Mutating a minibinder against a Mytilus protein

The target is an endonuclease/exonuclease/phosphatase domain-containing protein from Mytilus.

Target sequence: MIQEIALNFQKEKGVSILWPNSWTNVKKLKDGNERVIAIPITTSQDICIIDAYMPTCNTDSQYEYRNFLDITFDIIQKYQETHKIILCGDLNGTLLDSRNNKHDNILKSFVSEMGLSTGVDKDERNTFFHHAWSSSSQIDYILVNDKKLISKYNIDEKSSINLSAHTSVTVKTTIEIPANTKTGK

Starting binder: VDQAALRRLLSKRAEYLPPNTVIVLPSPDPREISITLFRYPRVPATSPEAEAVRRQIAADVAEIYRRSLR

The predicted pose of the binder on its target:
Amino acid sequence: MIQEIALNFQKEKGVSILWPNSWTNVKKLKDGNERVIAIPITTSQDICIIDAYMPTCNTDSQYEYRNFLDITFDIIQKYQETHKIILCGDLNGTLLDSRNNKHDNILKSFVSEMGLSTGVDKDERNTFFHHAWSSSSQIDYILVNDKKLISKYNIDEKSSINLSAHTSVTVKTTIEIPANTKTGK
Amino acid sequence: VDQAALRRLLSKRAEYLPPNTVIVLPSPDPREISITLFRYPRVPATSPEAEAVRRQIAADVAEIYRRSLR
């Protein structure tokens, strides 16, 4: 049987998540904002996918950064007892030991406290390439609180067909979604 | 899924999508889901025309996925 797919779209100003329309047990969070949204999914294994777009680092940005991490923490705390957590986004901070600015240190502490990781051996490839200064960093992540969820973690190479300053990050997860579970077709 | 096709589509339409776009697609393996994070620099327009474009983007992503099943 070939499944047809159409995509749902949950969007705020800075974030969006797209997922298959055929998934019947997806709830949209009503308390999302322009930088942090989430979809809890009831499957054979309950998961909560969170998309967070963190503010950039500047002289006075630490309060704003902590504020959006606090929003993200509240979502994690609401769902972590019943759902596995998948946190995705431009976190505007690095987990690599090679850099330790103010956002980096706040992020590293948050990730450690929440038990989040990439689930794989550390990959030092960069995800952001500053066009004006030939500088680069790793600031885009997909993090999990259960390492067994991740079977593959890939950071795409920067290429000429990708006009964004960021490369994409892709994971393969060990999560089964029933194709069709309705009883009254 | 054809990741190169997906990147090309989203790069062409980046001004219509929020900067942090997460796409969740099933794999041919029923125990596997692919999650991709794309980051683009623009804050999108909010007009009805822009919403129509976003719906078309979702349809085009679905078509890229459907071709991968053939």

Every structure and outcome here is a computed prediction, with nothing measured in the lab.

1. If Gln3Tyr/Pro18Glu/Val61Ile goes into the starting binder, is the modelled complex more or less stable? Prediction: less stable. Glu18 keeps the proline's contacts with target residues 14 to 16 and adds a salt bridge to target Lys11, while Tyr3 and Ile61 make no new contacts. Losing a proline that stiffens the loop may outweigh the gain, but no mutation is isolated. The starting binder remains the working design.

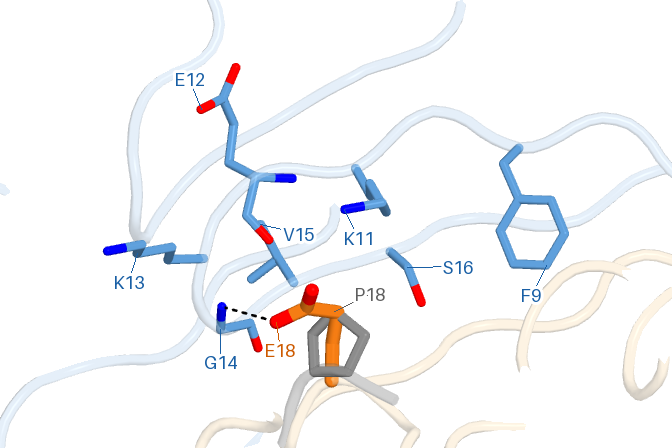
Pro18Glu near target Lys11, Gly14 and Ser16, with the old side chain gray, the new one orange and target residues blue. Throughout, dashed lines are the polar contacts of just the one model drawn; the text goes by what most predictions agree on, which may be fewer bonds.

2. Is the Thr21Ile variant expected to bind less well than the working design? Prediction: no, it binds better. In the binder's first strand, Thr21's hydrogen bond to target Ser16 gives way to isoleucine resting against target Leu18. Isoleucine keeps threonine's strand-friendly beta branch and probably suits this nonpolar neighbor better. This becomes the working design.

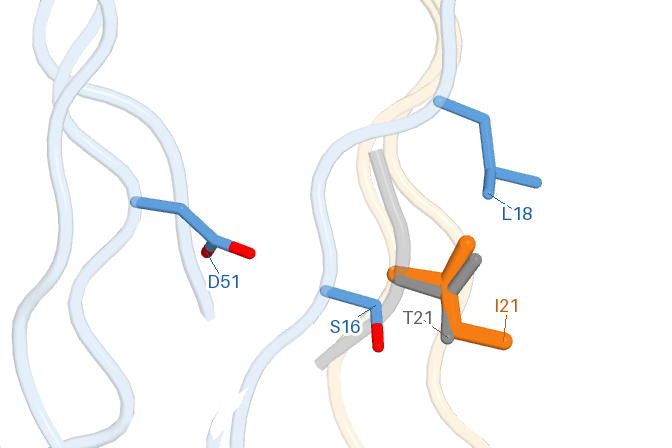
Thr21Ile with target Ser16, Leu18 and Asp51.

3. Does the Val24Trp variant lose predicted affinity? Prediction: yes, a great deal. Val24, also in the first strand, sits against target Trp23 and Ile49. Tryptophan keeps both and reaches target Ile41, Ile47 and Ile175, but binder Val22 loses touch with target Ile17. The large ring may be crowding a site that valine already fits.

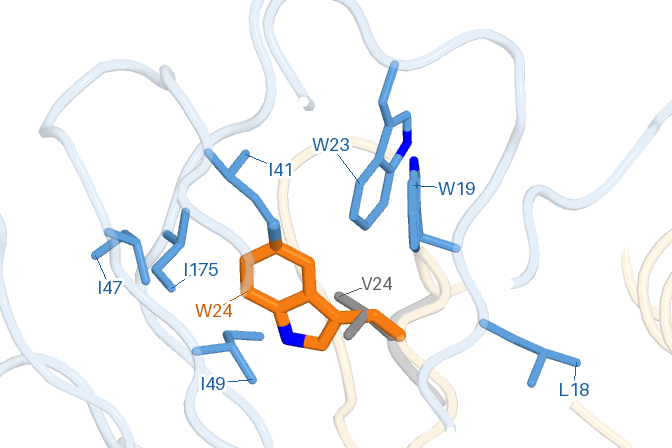
Val24Trp among target Trp23, Ile41, Ile47, Ile49 and Ile175.

4. What is the verdict on Ile21Met? Prediction: detrimental. Methionine still meets target Leu18 and extends to target Phe9, while binder Leu9 loses its own contact with that ring. Being nonpolar is apparently not enough here: a flexible, unbranched side chain may support the strand less well than isoleucine.

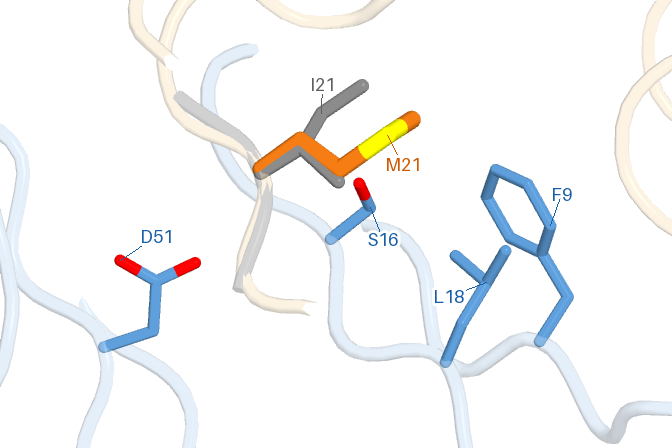
Ile21Met with target Phe9, Ser16 and Leu18.

5. Does Glu15Asp/Asn20Tyr/Arg39Leu make a better or a worse predicted binder? Prediction: a far worse one. The shorter Asp15 drops a loop salt bridge to target Lys13. Tyr20 keeps the first strand's backbone pairing but hydrogen bonds to target Asp90 instead of Asp51. In the second strand, Leu39 gives up arginine's salt bridge to target Asp90 and hydrogen bond to Tyr53. Leucine seems ill suited to this acidic patch, though any of the three could contribute.

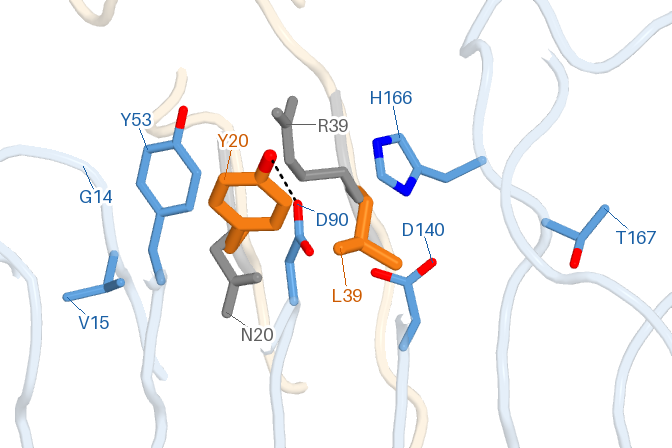
Asn20Tyr/Arg39Leu with target Tyr53, Asp90, Asp140 and His166.

6. Does Ala14Ile/Leu25Val/Ile33Tyr weaken or strengthen the modelled grip? Prediction: neither, it is essentially unchanged. Binder positions 14 and 25 lose only glancing contacts. In the second strand, Tyr33 stays against target Ile175 and Ile177 and adds a hydrogen bond to Trp23. There seems to be room for a ring, but these mutations are not kept.

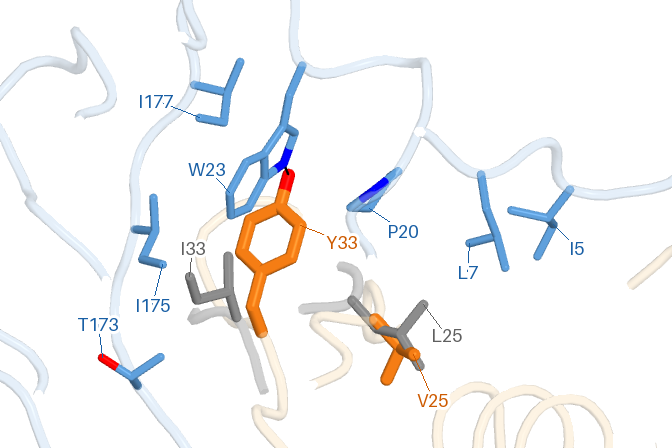
Leu25Val/Ile33Tyr with target Ile5, Trp23, Ile175 and Ile177.

7. With Asp2Phe/Val22Asn/Arg39Tyr, is the computed complex more or less stable? Prediction: much less stable. Phe2 removes a negative charge near target Glu4 but finds no lasting partner. Asn22 hydrogen bonds to target Asp51, yet loses valine's packing against target Ile17 and Cys88 and its backbone bond to Leu18. Tyr39 forfeits the salt bridge to target Asp90, and the binder shifts position. Disturbing both strands at once plausibly explains the large drop.

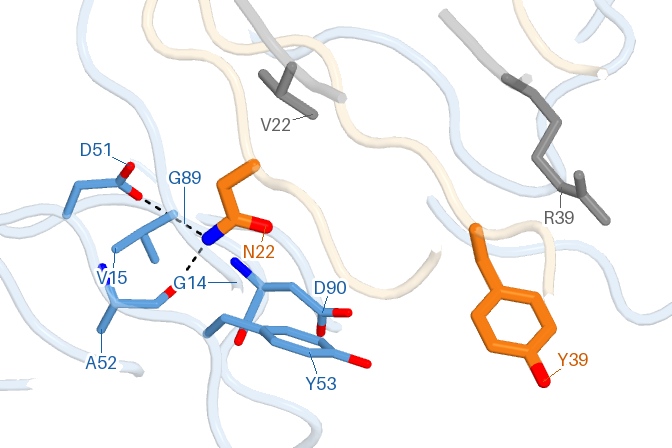
Val22Asn/Arg39Tyr near target Asp51, Tyr53 and Asp90, with the old binder laid onto the new pose.

8. Is Ala14Asp/Phe38Lys/Tyr65Phe expected to bind less well than the working design? Prediction: no, it binds better. Where Ala14 only brushes target Lys11, Asp14 forms a salt bridge from its loop. Lys38, in the second strand, stays against target Ser168 and adds a hydrogen bond to Asn162. In the second helix, Phe65 loses tyrosine's hydrogen bond to the backbone of target Gln3 but lies against Gln3 and Ile5. Better polar pairing may help, though the credit belongs to the set. All three join the working design.

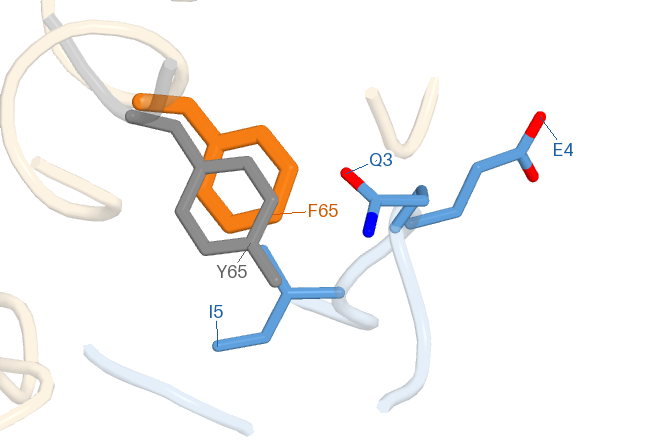
Tyr65Phe with target Gln3, Glu4 and Ile5.

9. Does Arg31Asn cost any predicted affinity? Prediction: no, affinity is preserved. This loop residue bonds to target Ile175 backbone to backbone both before and after, which probably explains why the side chain matters little. The working design keeps arginine.

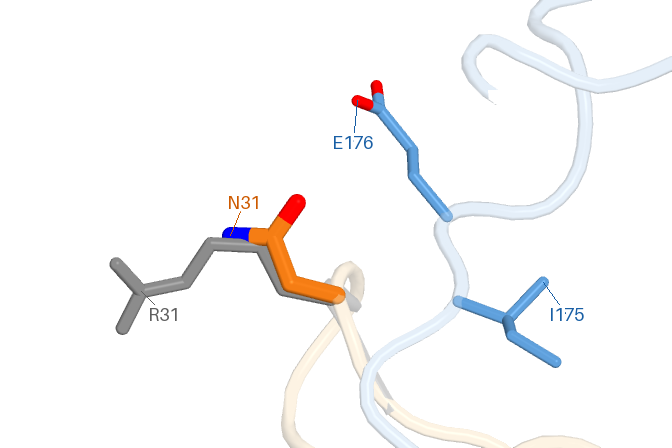
Arg31Asn beside target Ile175 and Glu176.

10. What is the verdict on Leu9Phe? Prediction: neutral. From the first helix, the new ring covers target Phe9, Lys11 and Leu18 as leucine does, and also touches Ser16. Binder Asp2 meanwhile lets go of target Leu7. Either nonpolar side chain seems adequate, and leucine stays.

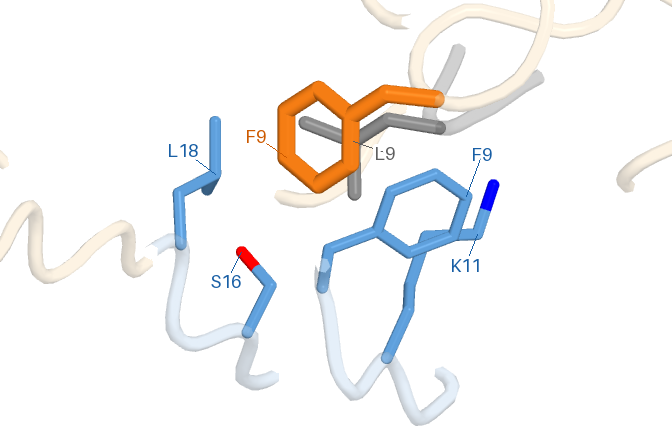
Binder mutation Leu9Phe with target Phe9, Lys11, Ser16 and Leu18.

11. Does Val22Ile/Arg31Asn/Gln56Arg give a better or a worse predicted binder? Prediction: a worse one. Ile22 and Asn31 preserve the existing contacts. Arg56, in the second helix, still touches target Leu163 but lacks glutamine's hydrogen bond to its backbone. That loss is a possible cause, although this design cannot separate the mutations.

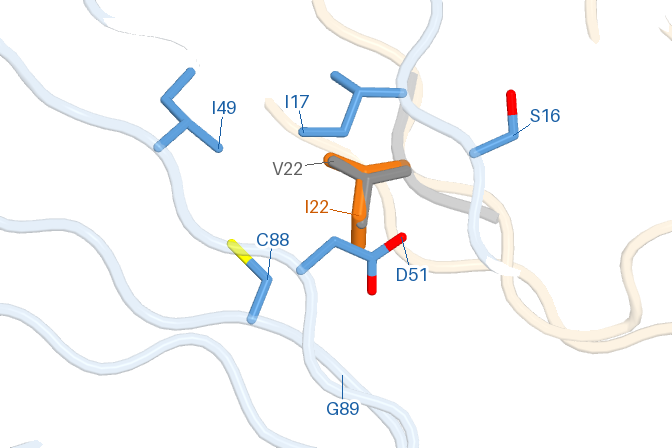
Val22Ile with target Ile17, Asp51, Cys88 and Gly89.

12. Does Ser34Thr loosen or tighten the modelled grip? Prediction: neither, it stays about the same. Ser34 in the second strand leans on target Lys172, and threonine makes a hydrogen bond there instead. Elsewhere, binder Glu15 loses its salt bridge to target Lys13. The new bond brings no net benefit, and serine stays.

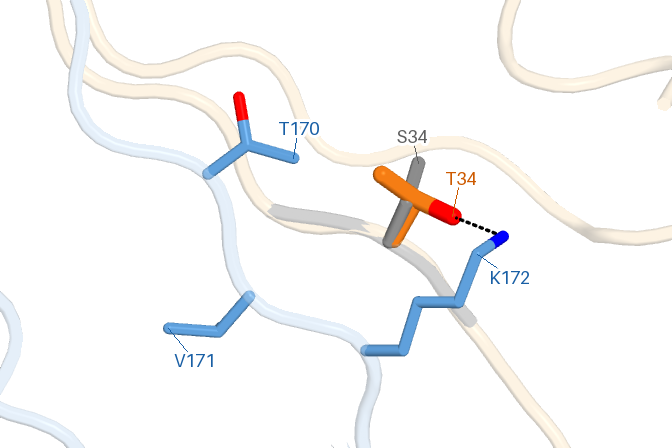
Ser34Thr beside target Thr170, Val171 and Lys172.

13. If Pro28Asp goes in, is the modelled complex more or less stable? Prediction: less stable. Pro28 lies in a loop with no consistent target contact, and aspartate only grazes target Lys172. These local contacts do not explain the drop. Proline may help shape the loop between the binder's two strands.

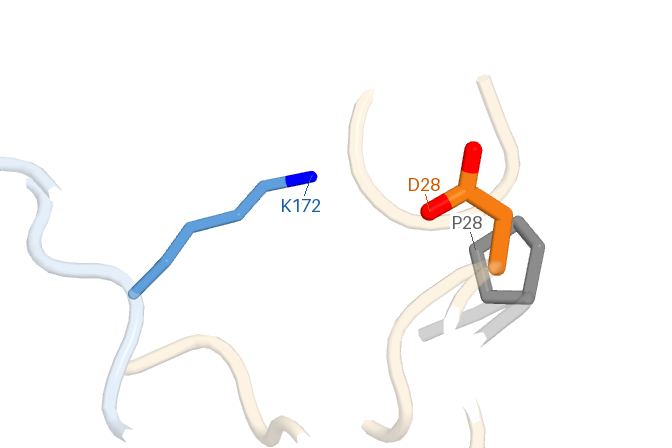
Pro28Asp with target Lys172.

14. Is Ile23Leu/Arg42Val/Gln56Arg expected to bind less well than the working design? Prediction: yes, less well. Leu23 in the first strand makes fuller contact with target Leu18, and binder loop position 42 hardly reaches target Tyr53 either way. Arg56 again loses the hydrogen bond to the backbone of target Leu163. Its presence in two poorer designs is suggestive, though not proof.

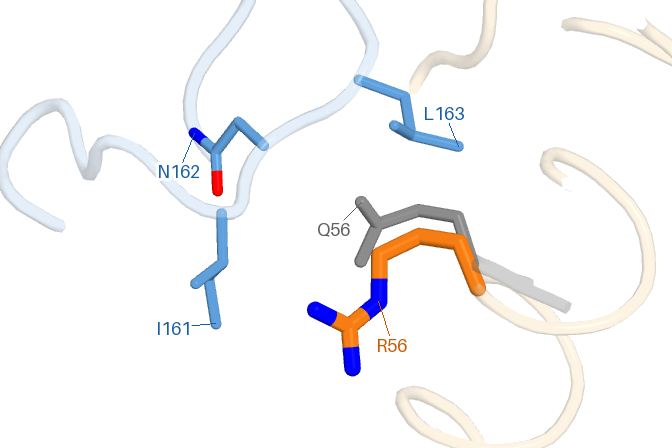
Gln56Arg near target Ile161, Asn162 and Leu163.

15. Does Val22Ile alone lose predicted affinity? Prediction: no, affinity is preserved. Isoleucine keeps valine's backbone pairing and its contacts with target Ile17, Asp51 and Cys88, so the extra carbon appears to fit. Valine stays. With Val22Ile and Arg31Asn each neutral alone, Gln56Arg is the likeliest cause of the drop in design 11, though a combined effect remains possible.

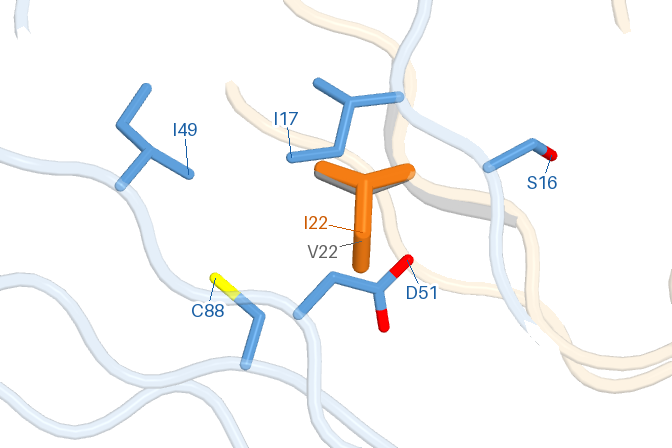
Val22Ile with target Ile17, Ile49, Asp51 and Cys88.

The best overall is design 8, which carries Ala14Asp/Thr21Ile/Phe38Lys/Tyr65Phe. It is predicted to bind far better than the starting binder, and its interface is modelled with confidence.

Final binder: VDQAALRRLLSKRDEYLPPNIVIVLPSPDPREISITLKRYPRVPATSPEAEAVRRQIAADVAEIFRRSLR

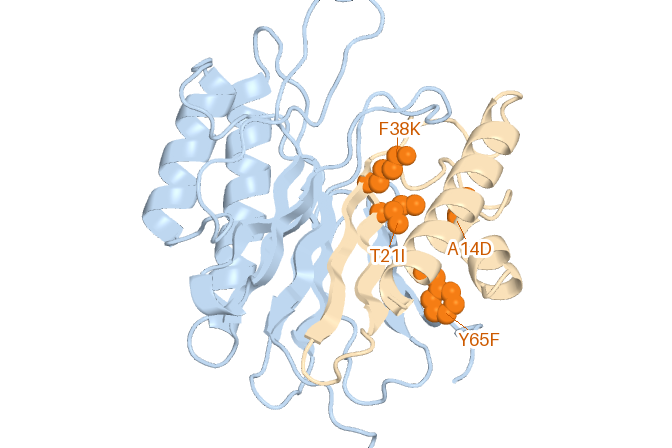
The whole final complex, with the target pale blue, the binder pale orange and the side chains that differ from the start as orange spheres.

The predictions favor a binder whose two strands pair with the target's backbone, one along target residues 14 to 18 and the other along 169 to 175. In the first, they prefer compact, nonpolar, beta-branched side chains: isoleucine at 21, valine or isoleucine at 22, and valine at 24. In the second, binder Ile33, Ile35 and Leu37 supply the nonpolar packing. Binder Asn20 and Arg39 provide polar partners for target Asp51 and Asp90, and every design replacing either fares far worse, always alongside other mutations.

Around this core, the predictions favor binder Asp14, Lys38 and Phe65 as a group, accept leucine or phenylalanine at 9, and lean toward keeping Gln56 and its hydrogen bond. They argue against tryptophan at 24, methionine at 21 and aspartate in place of Pro28, and less certainly against a polar residue at 22 or the loss of Pro18. Extra contacts alone do not reliably improve predicted binding, so side chains that fit the site and preserve the strand pairing look like the better choice.